A histidine in a loop of the target, a bacterial DNA repair protein, lies where the framework, CDR2 and CDR3 of this nanobody binder meet. Beside it are a few strands and a helical surface bearing both acidic and hydrophobic side chains.

Target sequence: MKNILQYKGYAGNVQFDPDDMIFYGRVMGMKKAHIAYEGKTVDDLVKDFRDAIDDYLNMCAEDGIEPEKPFKGTFNLRLDPELHKRLVVNAADQGMTLNAFVKGILEKSTAEGHRAG

Starting nanobody sequence: EVQLVESGGGLVKPGGSLRLSCAASGFTSSIRAMAWFRQAPGKEREFVSAIVGGSVTFYADSVKGRFTISRDNAKNSLYLQMNSLRAEDTAVYYCAADRVSVIGDPMEYWGQGTLVTVSS

Modelled complex:
Amino acid sequence: MKNILQYKGYAGNVQFDPDDMIFYGRVMGMKKAHIAYEGKTVDDLVKDFRDAIDDYLNMCAEDGIEPEKPFKGTFNLRLDPELHKRLVVNAADQGMTLNAFVKGILEKSTAEGHRAG
Amino acid sequence: EVQLVESGGGLVKPGGSLRLSCAASGFTSSIRAMAWFRQAPGKEREFVSAIVGGSVTFYADSVKGRFTISRDNAKNSLYLQMNSLRAEDTAVYYCAADRVSVIGDPMEYWGQGTLVTVSS
């Protein structure tokens, strides 16, 4: 993935502010905690990103709080009844659970553009 | 001694505006994050808005487009411009600060709060 930093299970975006001539970003998928970072160079940005996450994890450990996980791998999906039926039938046809079948589709769909370049 | 002192709260009619200020003093190291939180009577304290580093801002969904956070690093002051105020914005507003680039509850330093009442 382009323009995404990853560290210890957290993912963060990268943006550029031309008024201040600085790179910046925030960790994605967080509801309660907000983690941000910035840097005038790519190296400074990456260091600040990793430092911010380490600071967060250290703060959680010191306070006895479990760190928030941004991506738990579960979410609720509302589907048209016809699509729901097709997924169930196709999963059964391939001898798979619905979850495994849908997961495979999502994996292929979210990776295809990157391989095509 | 580290101190955060809020001001600018008051009574305002729905649709009105207020500007909150927070003066920070007594810090011996750089403050990386400053934020506003609020607590309505009988409710848990909730995040309102934050500014991290020089220009990275965060807003709760309930206030986006109506509230604007800003910071004057030379004065160590934090501001919250609140426009289009609604009854549900009634709360005690707290200024908070942290030496790290993380906004969470709790933050490292807190003010005593300023009351905002939005009522007819």

All structures and outcomes here are computed predictions, assessed at the interface rather than measured. Residues are numbered sequentially along each chain, not by an antibody scheme. Each step edits the template, meaning the best design so far, and is compared with it.

Step 1, S101I+I103S in CDR3, ranks worse than the start. In the template, the backbones of S101 and I103 hydrogen-bond to those of target A36 and H34 respectively, and I103 also rests against that histidine. The variant has no reliable pose. Losing the nonpolar contact may matter, but neither edit can be singled out.

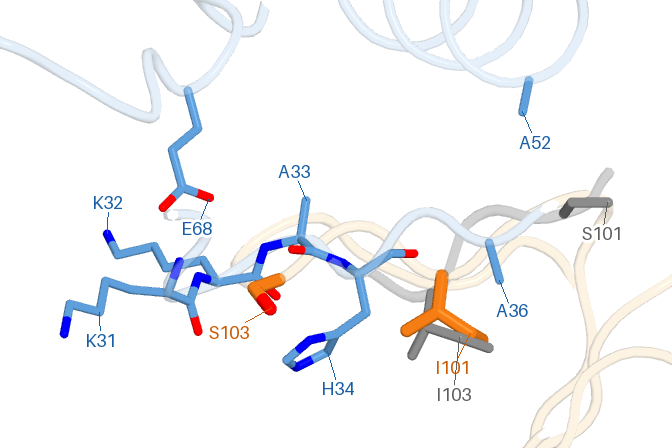
S101I+I103S laid onto the template's pose near target H34 and A36, with old side chains gray, new ones orange and target residues blue. Here and below, any dashes link polar atoms that lie close in one sampled model; the description keeps to bonds found in a majority of the models.

Step 2, P106N in CDR3, is predicted to improve binding and becomes the template. Proline only grazes target I65, whereas asparagine hydrogen-bonds to target D63, a plausible source of the gain. Elsewhere, binder V102 picks up target M59, and binder G54 loses its backbone hydrogen bond to target E38.

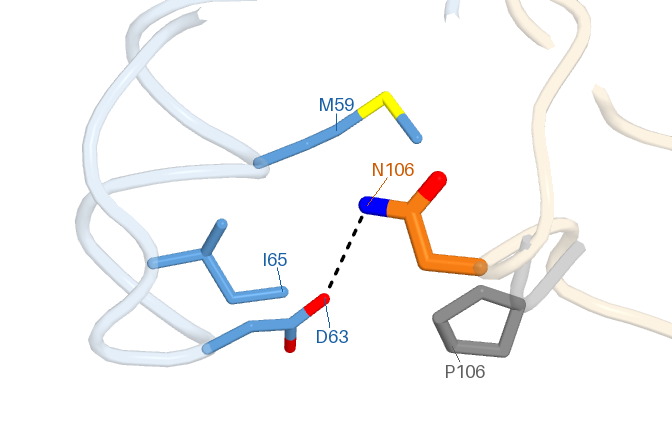
P106N with target M59, D63 and I65.

Step 3 makes R32K+V100G, in CDR1 and CDR3, and predicted affinity is lower. The template's R32 forms a salt bridge with target D48, and its V100 lies against target D55. Lysine keeps the charge with less reach, and glycine removes a side chain. Either could hurt, but the variant cannot be placed with confidence.

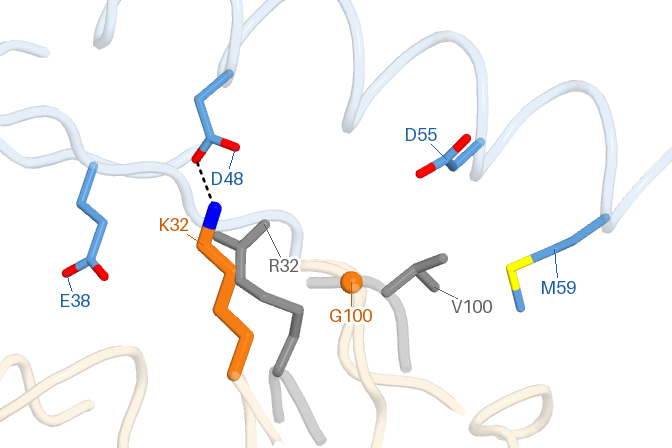
R32K+V100G with target E38, D48, D55 and M59.

In step 4, S55V in CDR2 ranks better and is carried forward. Serine's hydrogen bond to target D20 gives way to valine contacts with target D17, D20, I22 and Y24. Covering the isoleucine and tyrosine with a nonpolar group appears to be worth more than the polar bond.

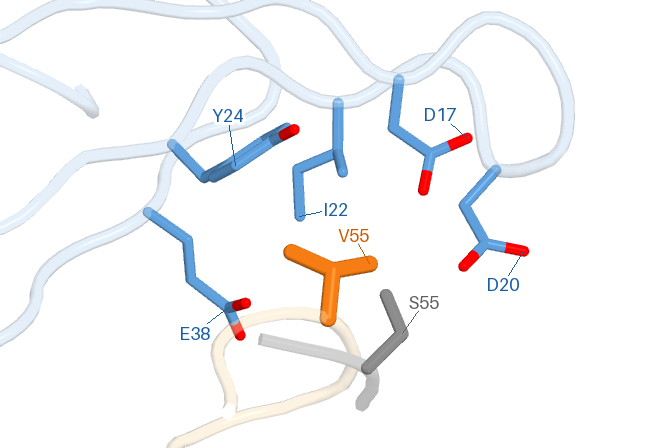
S55V among target D17, D20, I22 and Y24.

Step 5, I103L in CDR3, is far less likely to bind, by the model. Isoleucine meets target H34 through both backbone and side chain, while the leucine variant yields no dependable pose. Leucine is the same size but lacks branching at the beta carbon, which may help hold this backbone extended.

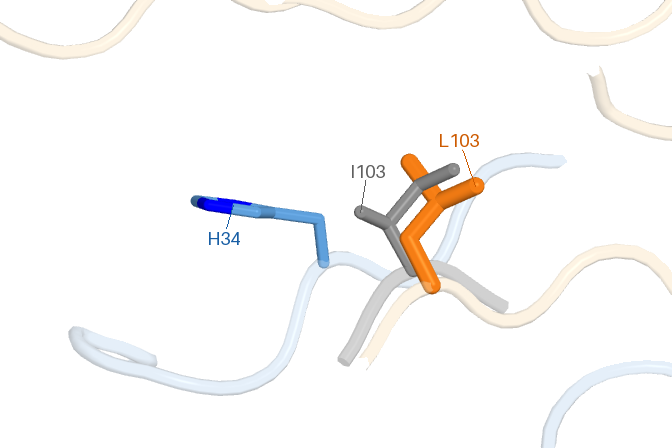
I103L beside target H34.

Step 6, V56T+F58D in CDR2, is predicted to impair binding severely. In the template, V56 sits against target Y24 and A36, and F58 covers target R26, H34 and A36. The variant's placement is uncertain. Both edits add polarity and one removes an aromatic ring, probably spoiling a closely packed patch.

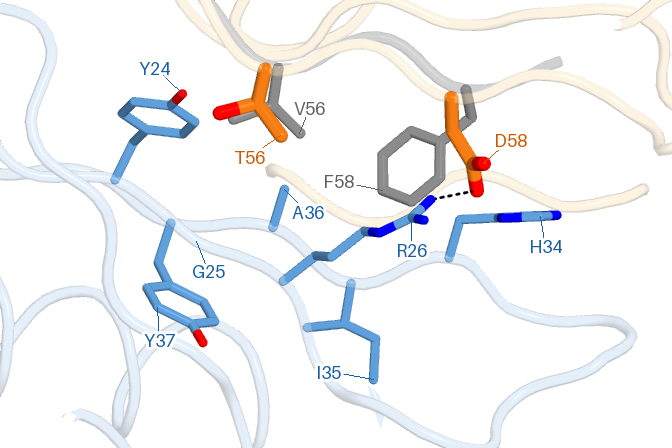
V56T+F58D with target Y24, R26, H34 and A36.

With I103V in step 7, predicted affinity is higher, and valine enters the template. It keeps both the backbone hydrogen bond and the side-chain contact with target H34, while the side chain of binder S101 loses a hydrogen bond to the target A36 backbone. Retained beta branching may explain why valine is tolerated, but the contacts do not explain the gain.

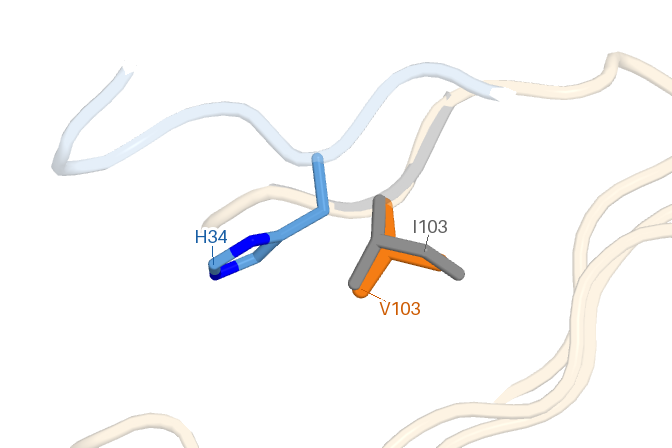
I103V beside target H34.

Step 8, V103P, ranks far worse. Proline has no backbone NH to donate, and it leaves target H34 for target Y56 and M59. Binder V102 takes over the pairing with the histidine, binder S101 loses its backbone bond to target A36, and binder V55 comes off target D20 and I22. The loop seems to slip out of register, disturbing CDR2 as well.

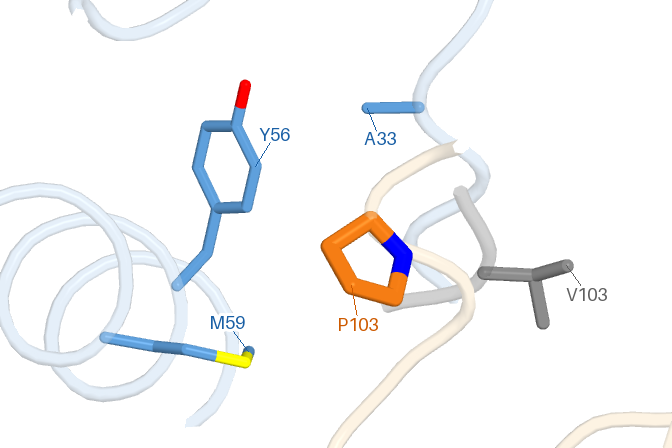
V103P near target A33, Y56 and M59, with the old binder laid onto the new pose.

Step 9, G54Y in CDR2, leaves predicted affinity about the same, so glycine stays. The backbone hydrogen bond to target E38, present again in this template, forms with either residue. The ring adds no contact of its own.

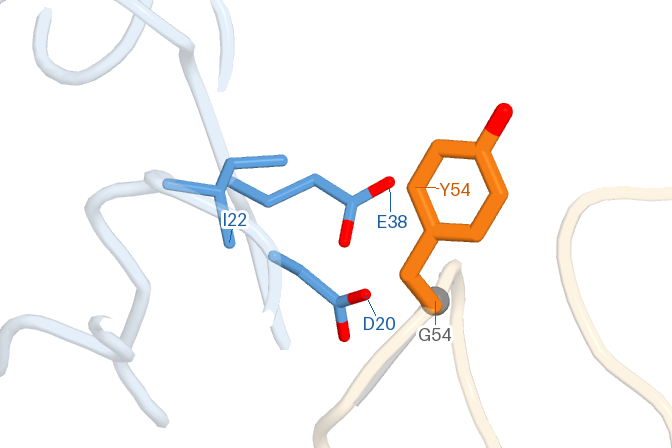
G54Y with target D20, I22 and E38.

In step 10, V102I in CDR3 ranks about level with the template and is not kept. Isoleucine holds valine's contacts with target I35, Y56 and M59 and also reaches target D55, while binder S101 regains its side-chain bond to target A36. This hydrophobic patch apparently has room for another carbon without rewarding it.

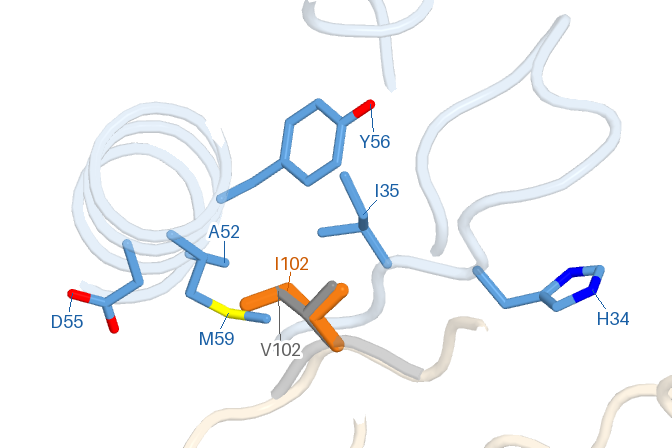
V102I among target I35, D55, Y56 and M59.

Step 11 pairs edits in CDR2 and CDR3, G53S+V102G, and predicted affinity is much lower. Serine makes firmer contact with target E38, but G102 gives up target Y56 and M59 and only skims H34 and I35. Binder G54 also loses its bond to target E38, and binder V55 its contact with target D20. Vacating the hydrophobic patch is a likely cause, though the serine may contribute.

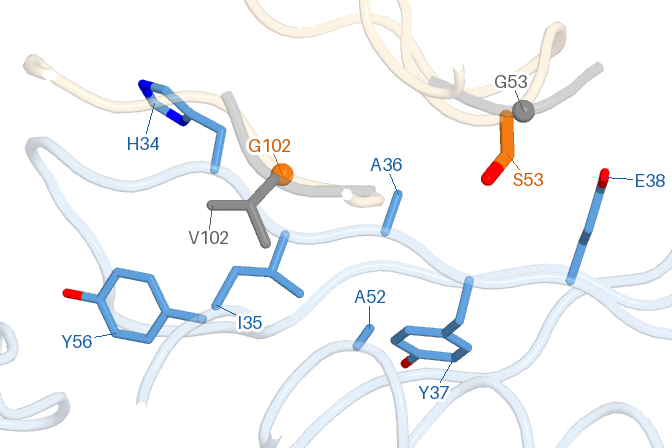
G53S+V102G with target H34, I35, E38 and Y56.

Step 12, V55D+V103I, is predicted to impair binding greatly. Aspartate replaces valine's contacts around target I22 and Y24 with a negative charge close to target D20, where repulsion is expected. I103 keeps the contacts with target H34, but it ranks below valine in step 7 and may share the blame.

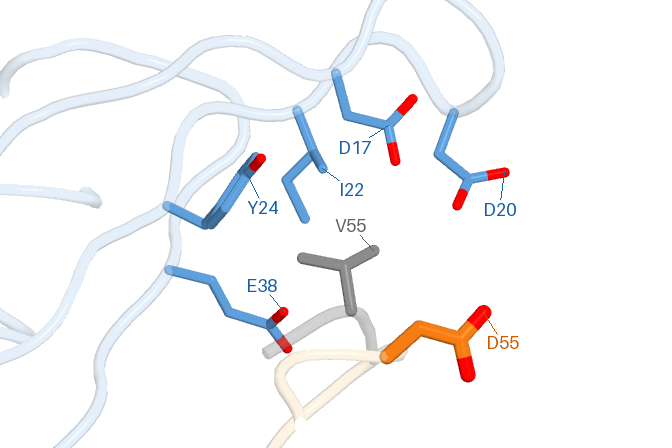
V55D among target D17, D20, I22 and Y24.

Step 13, S101K+G104T in CDR3, is more likely to bind, by the model, and both edits join the template. Lysine keeps the backbone bond to target A36, lies along A36 and D48, and forms salt bridges with target E38 and D48, while binder R32 loses its own bridge to D48. Threonine contacts target A33 and Y56, where glycine only brushed target K32. Charge pairing, added packing or both could account for the gain.

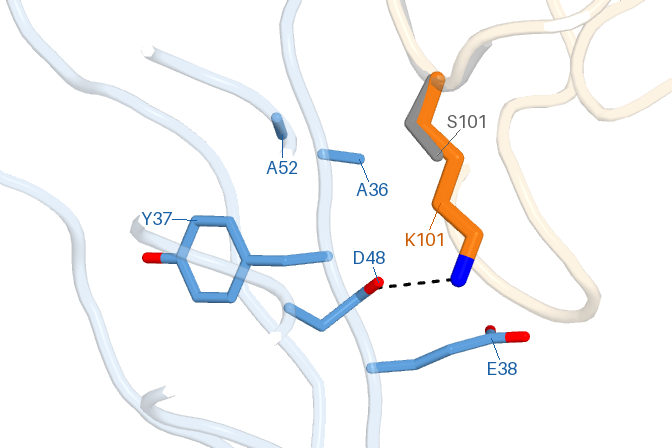
S101K with target A36, E38 and D48.

After D98G+K101A in step 14, both in CDR3, predicted binding is essentially unchanged and the template stands. Position 98 loses a marginal contact with target M59. Alanine retains only the backbone bond to target A36, and binder R32 returns to target D48. The lysine's salt bridges thus look dispensable, perhaps because the arginine compensates.

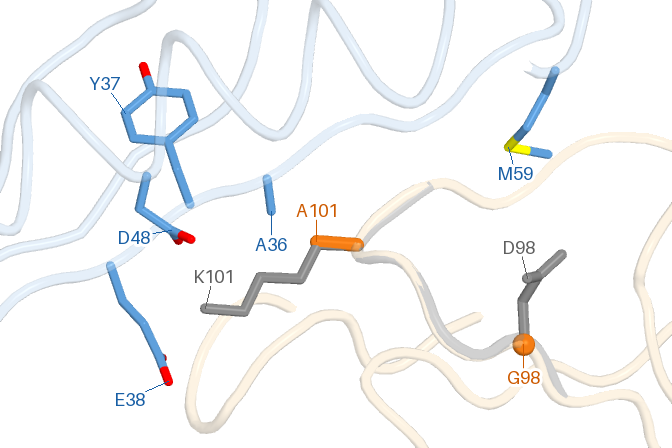
D98G+K101A with target A36, E38, D48 and M59.

Step 15, V100Y in CDR3, ranks worse. Tyrosine touches target D55 and M59 just as valine does. Binder T104 loses target Y56, although binder V55 gains a backbone bond to target E38. The bulky ring may shift the loop without finding new partners.

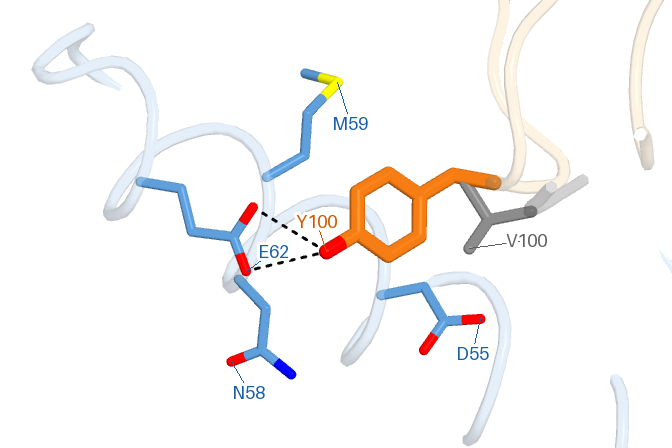
V100Y with target D55, N58, M59 and E62.

For step 16, G53T+K101F, predicted affinity is far lower. Threonine presses against target A36, Y37 and E38, where glycine scarcely reached E38. Phenylalanine keeps the backbone bond to target A36 but none of lysine's other contacts, and binder V102 loses target M59. Since step 14 tolerates losing the lysine, crowding by either new residue is a reasonable suspect, as is the absence of a replacement bridge to target D48.

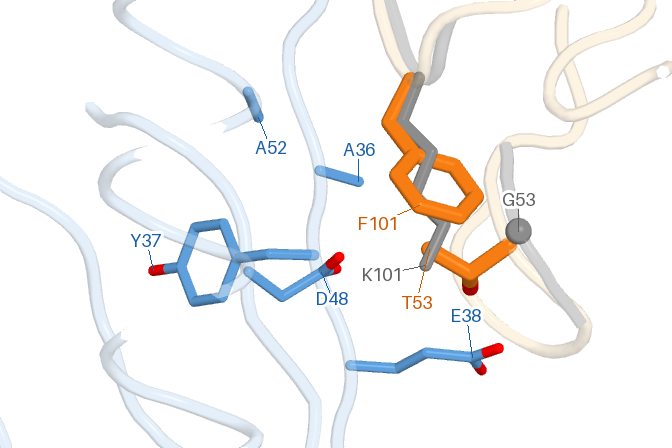
G53T+K101F with target A36, Y37, E38 and D48.

Step 17, D98S+K101Q, is about as likely to bind as the template, by the model, and is not carried forward. Serine makes no lasting target contact. Glutamine preserves the backbone bond to target A36, contacts A36 and A52, and hydrogen-bonds to both backbone and side chain of target D48. With the salt bridge from binder R32 restored, this neutral residue seems an adequate substitute.

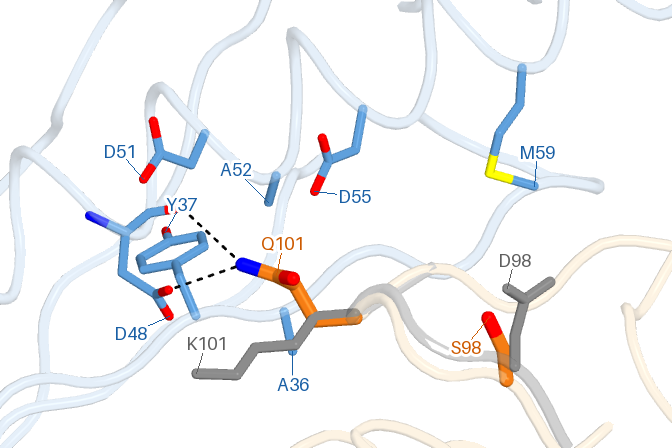
D98S+K101Q with target A36, D48, A52 and M59.

Step 18, N106Y, makes no clear difference to predicted binding, and asparagine stays. In this template N106 is only loosely in touch with target M59, D63 and I65. Tyrosine settles against I65, binder V55 gains a backbone bond to target E38, and binder V102 loses target M59, changes that may offset one another.

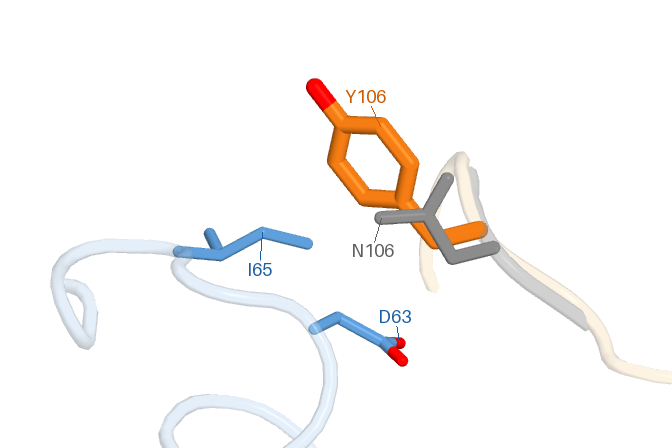
N106Y near target D63 and I65.

Step 19, N106G, ranks about the same and leaves the template as it is. Glycine keeps only a faint contact with target M59. That the side chain can go suggests that the gain in step 2 owes something to removing proline, or that the bond to target D63 matters only in the earlier setting.

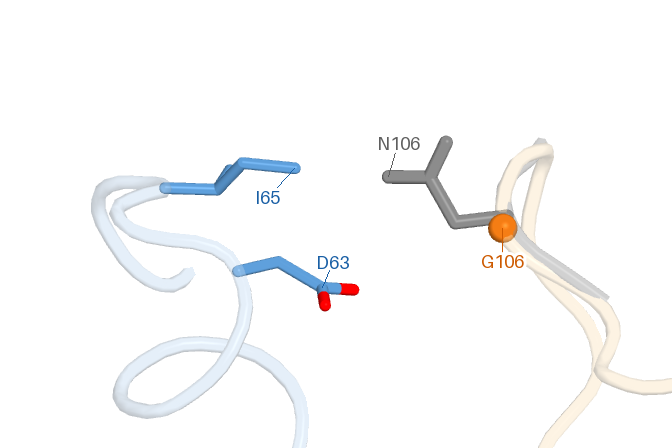
N106G near target D63 and I65.

The best design overall is that of step 13, carrying S55V+S101K+I103V+G104T+P106N. It ranks far better than the start, and its interface is predicted with confidence.

Final nanobody sequence: EVQLVESGGGLVKPGGSLRLSCAASGFTSSIRAMAWFRQAPGKEREFVSAIVGGVVTFYADSVKGRFTISRDNAKNSLYLQMNSLRAEDTAVYYCAADRVKVVTDNMEYWGQGTLVTVSS

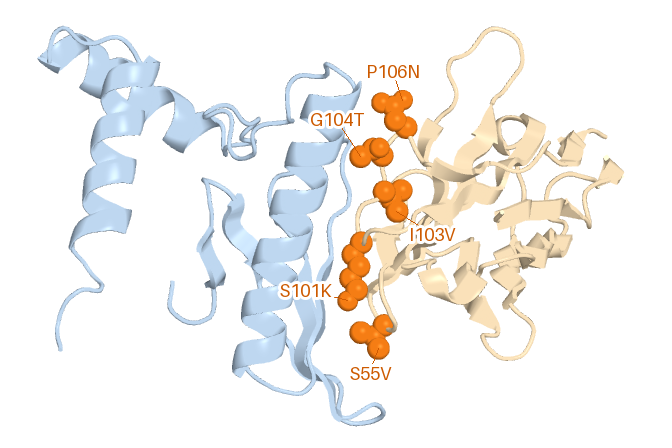
The whole final complex, with the target pale blue, the binder pale orange and side chains that differ from the start as orange spheres.

Against this target, the predictions favor a CDR3 whose backbone pairs with target A36 and H34 through positions 101 and 103. Valine does best at 103, ahead of isoleucine. Position 102 suits valine or isoleucine against target I35, Y56 and M59, flanked by a compact valine at 100. Lysine, glutamine and alanine all appear in comparable designs at 101, with either K101 or binder R32 bridging to target D48. Threonine at 104 adds contact with target A33 and Y56, though its effect is never isolated, and 106 accepts asparagine, tyrosine or glycine.

In CDR2, the predictions favor nonpolar side chains: valines at 55 and 56 around target Y24, and phenylalanine at 58, which joins framework F47 against target H34. They disfavor leucine or proline at 103 and tyrosine at 100. On the weaker evidence of paired edits, they also argue against an acid at 55, polar replacements at 56 and 58, glycine at 100 or 102, and anything larger than glycine at 53.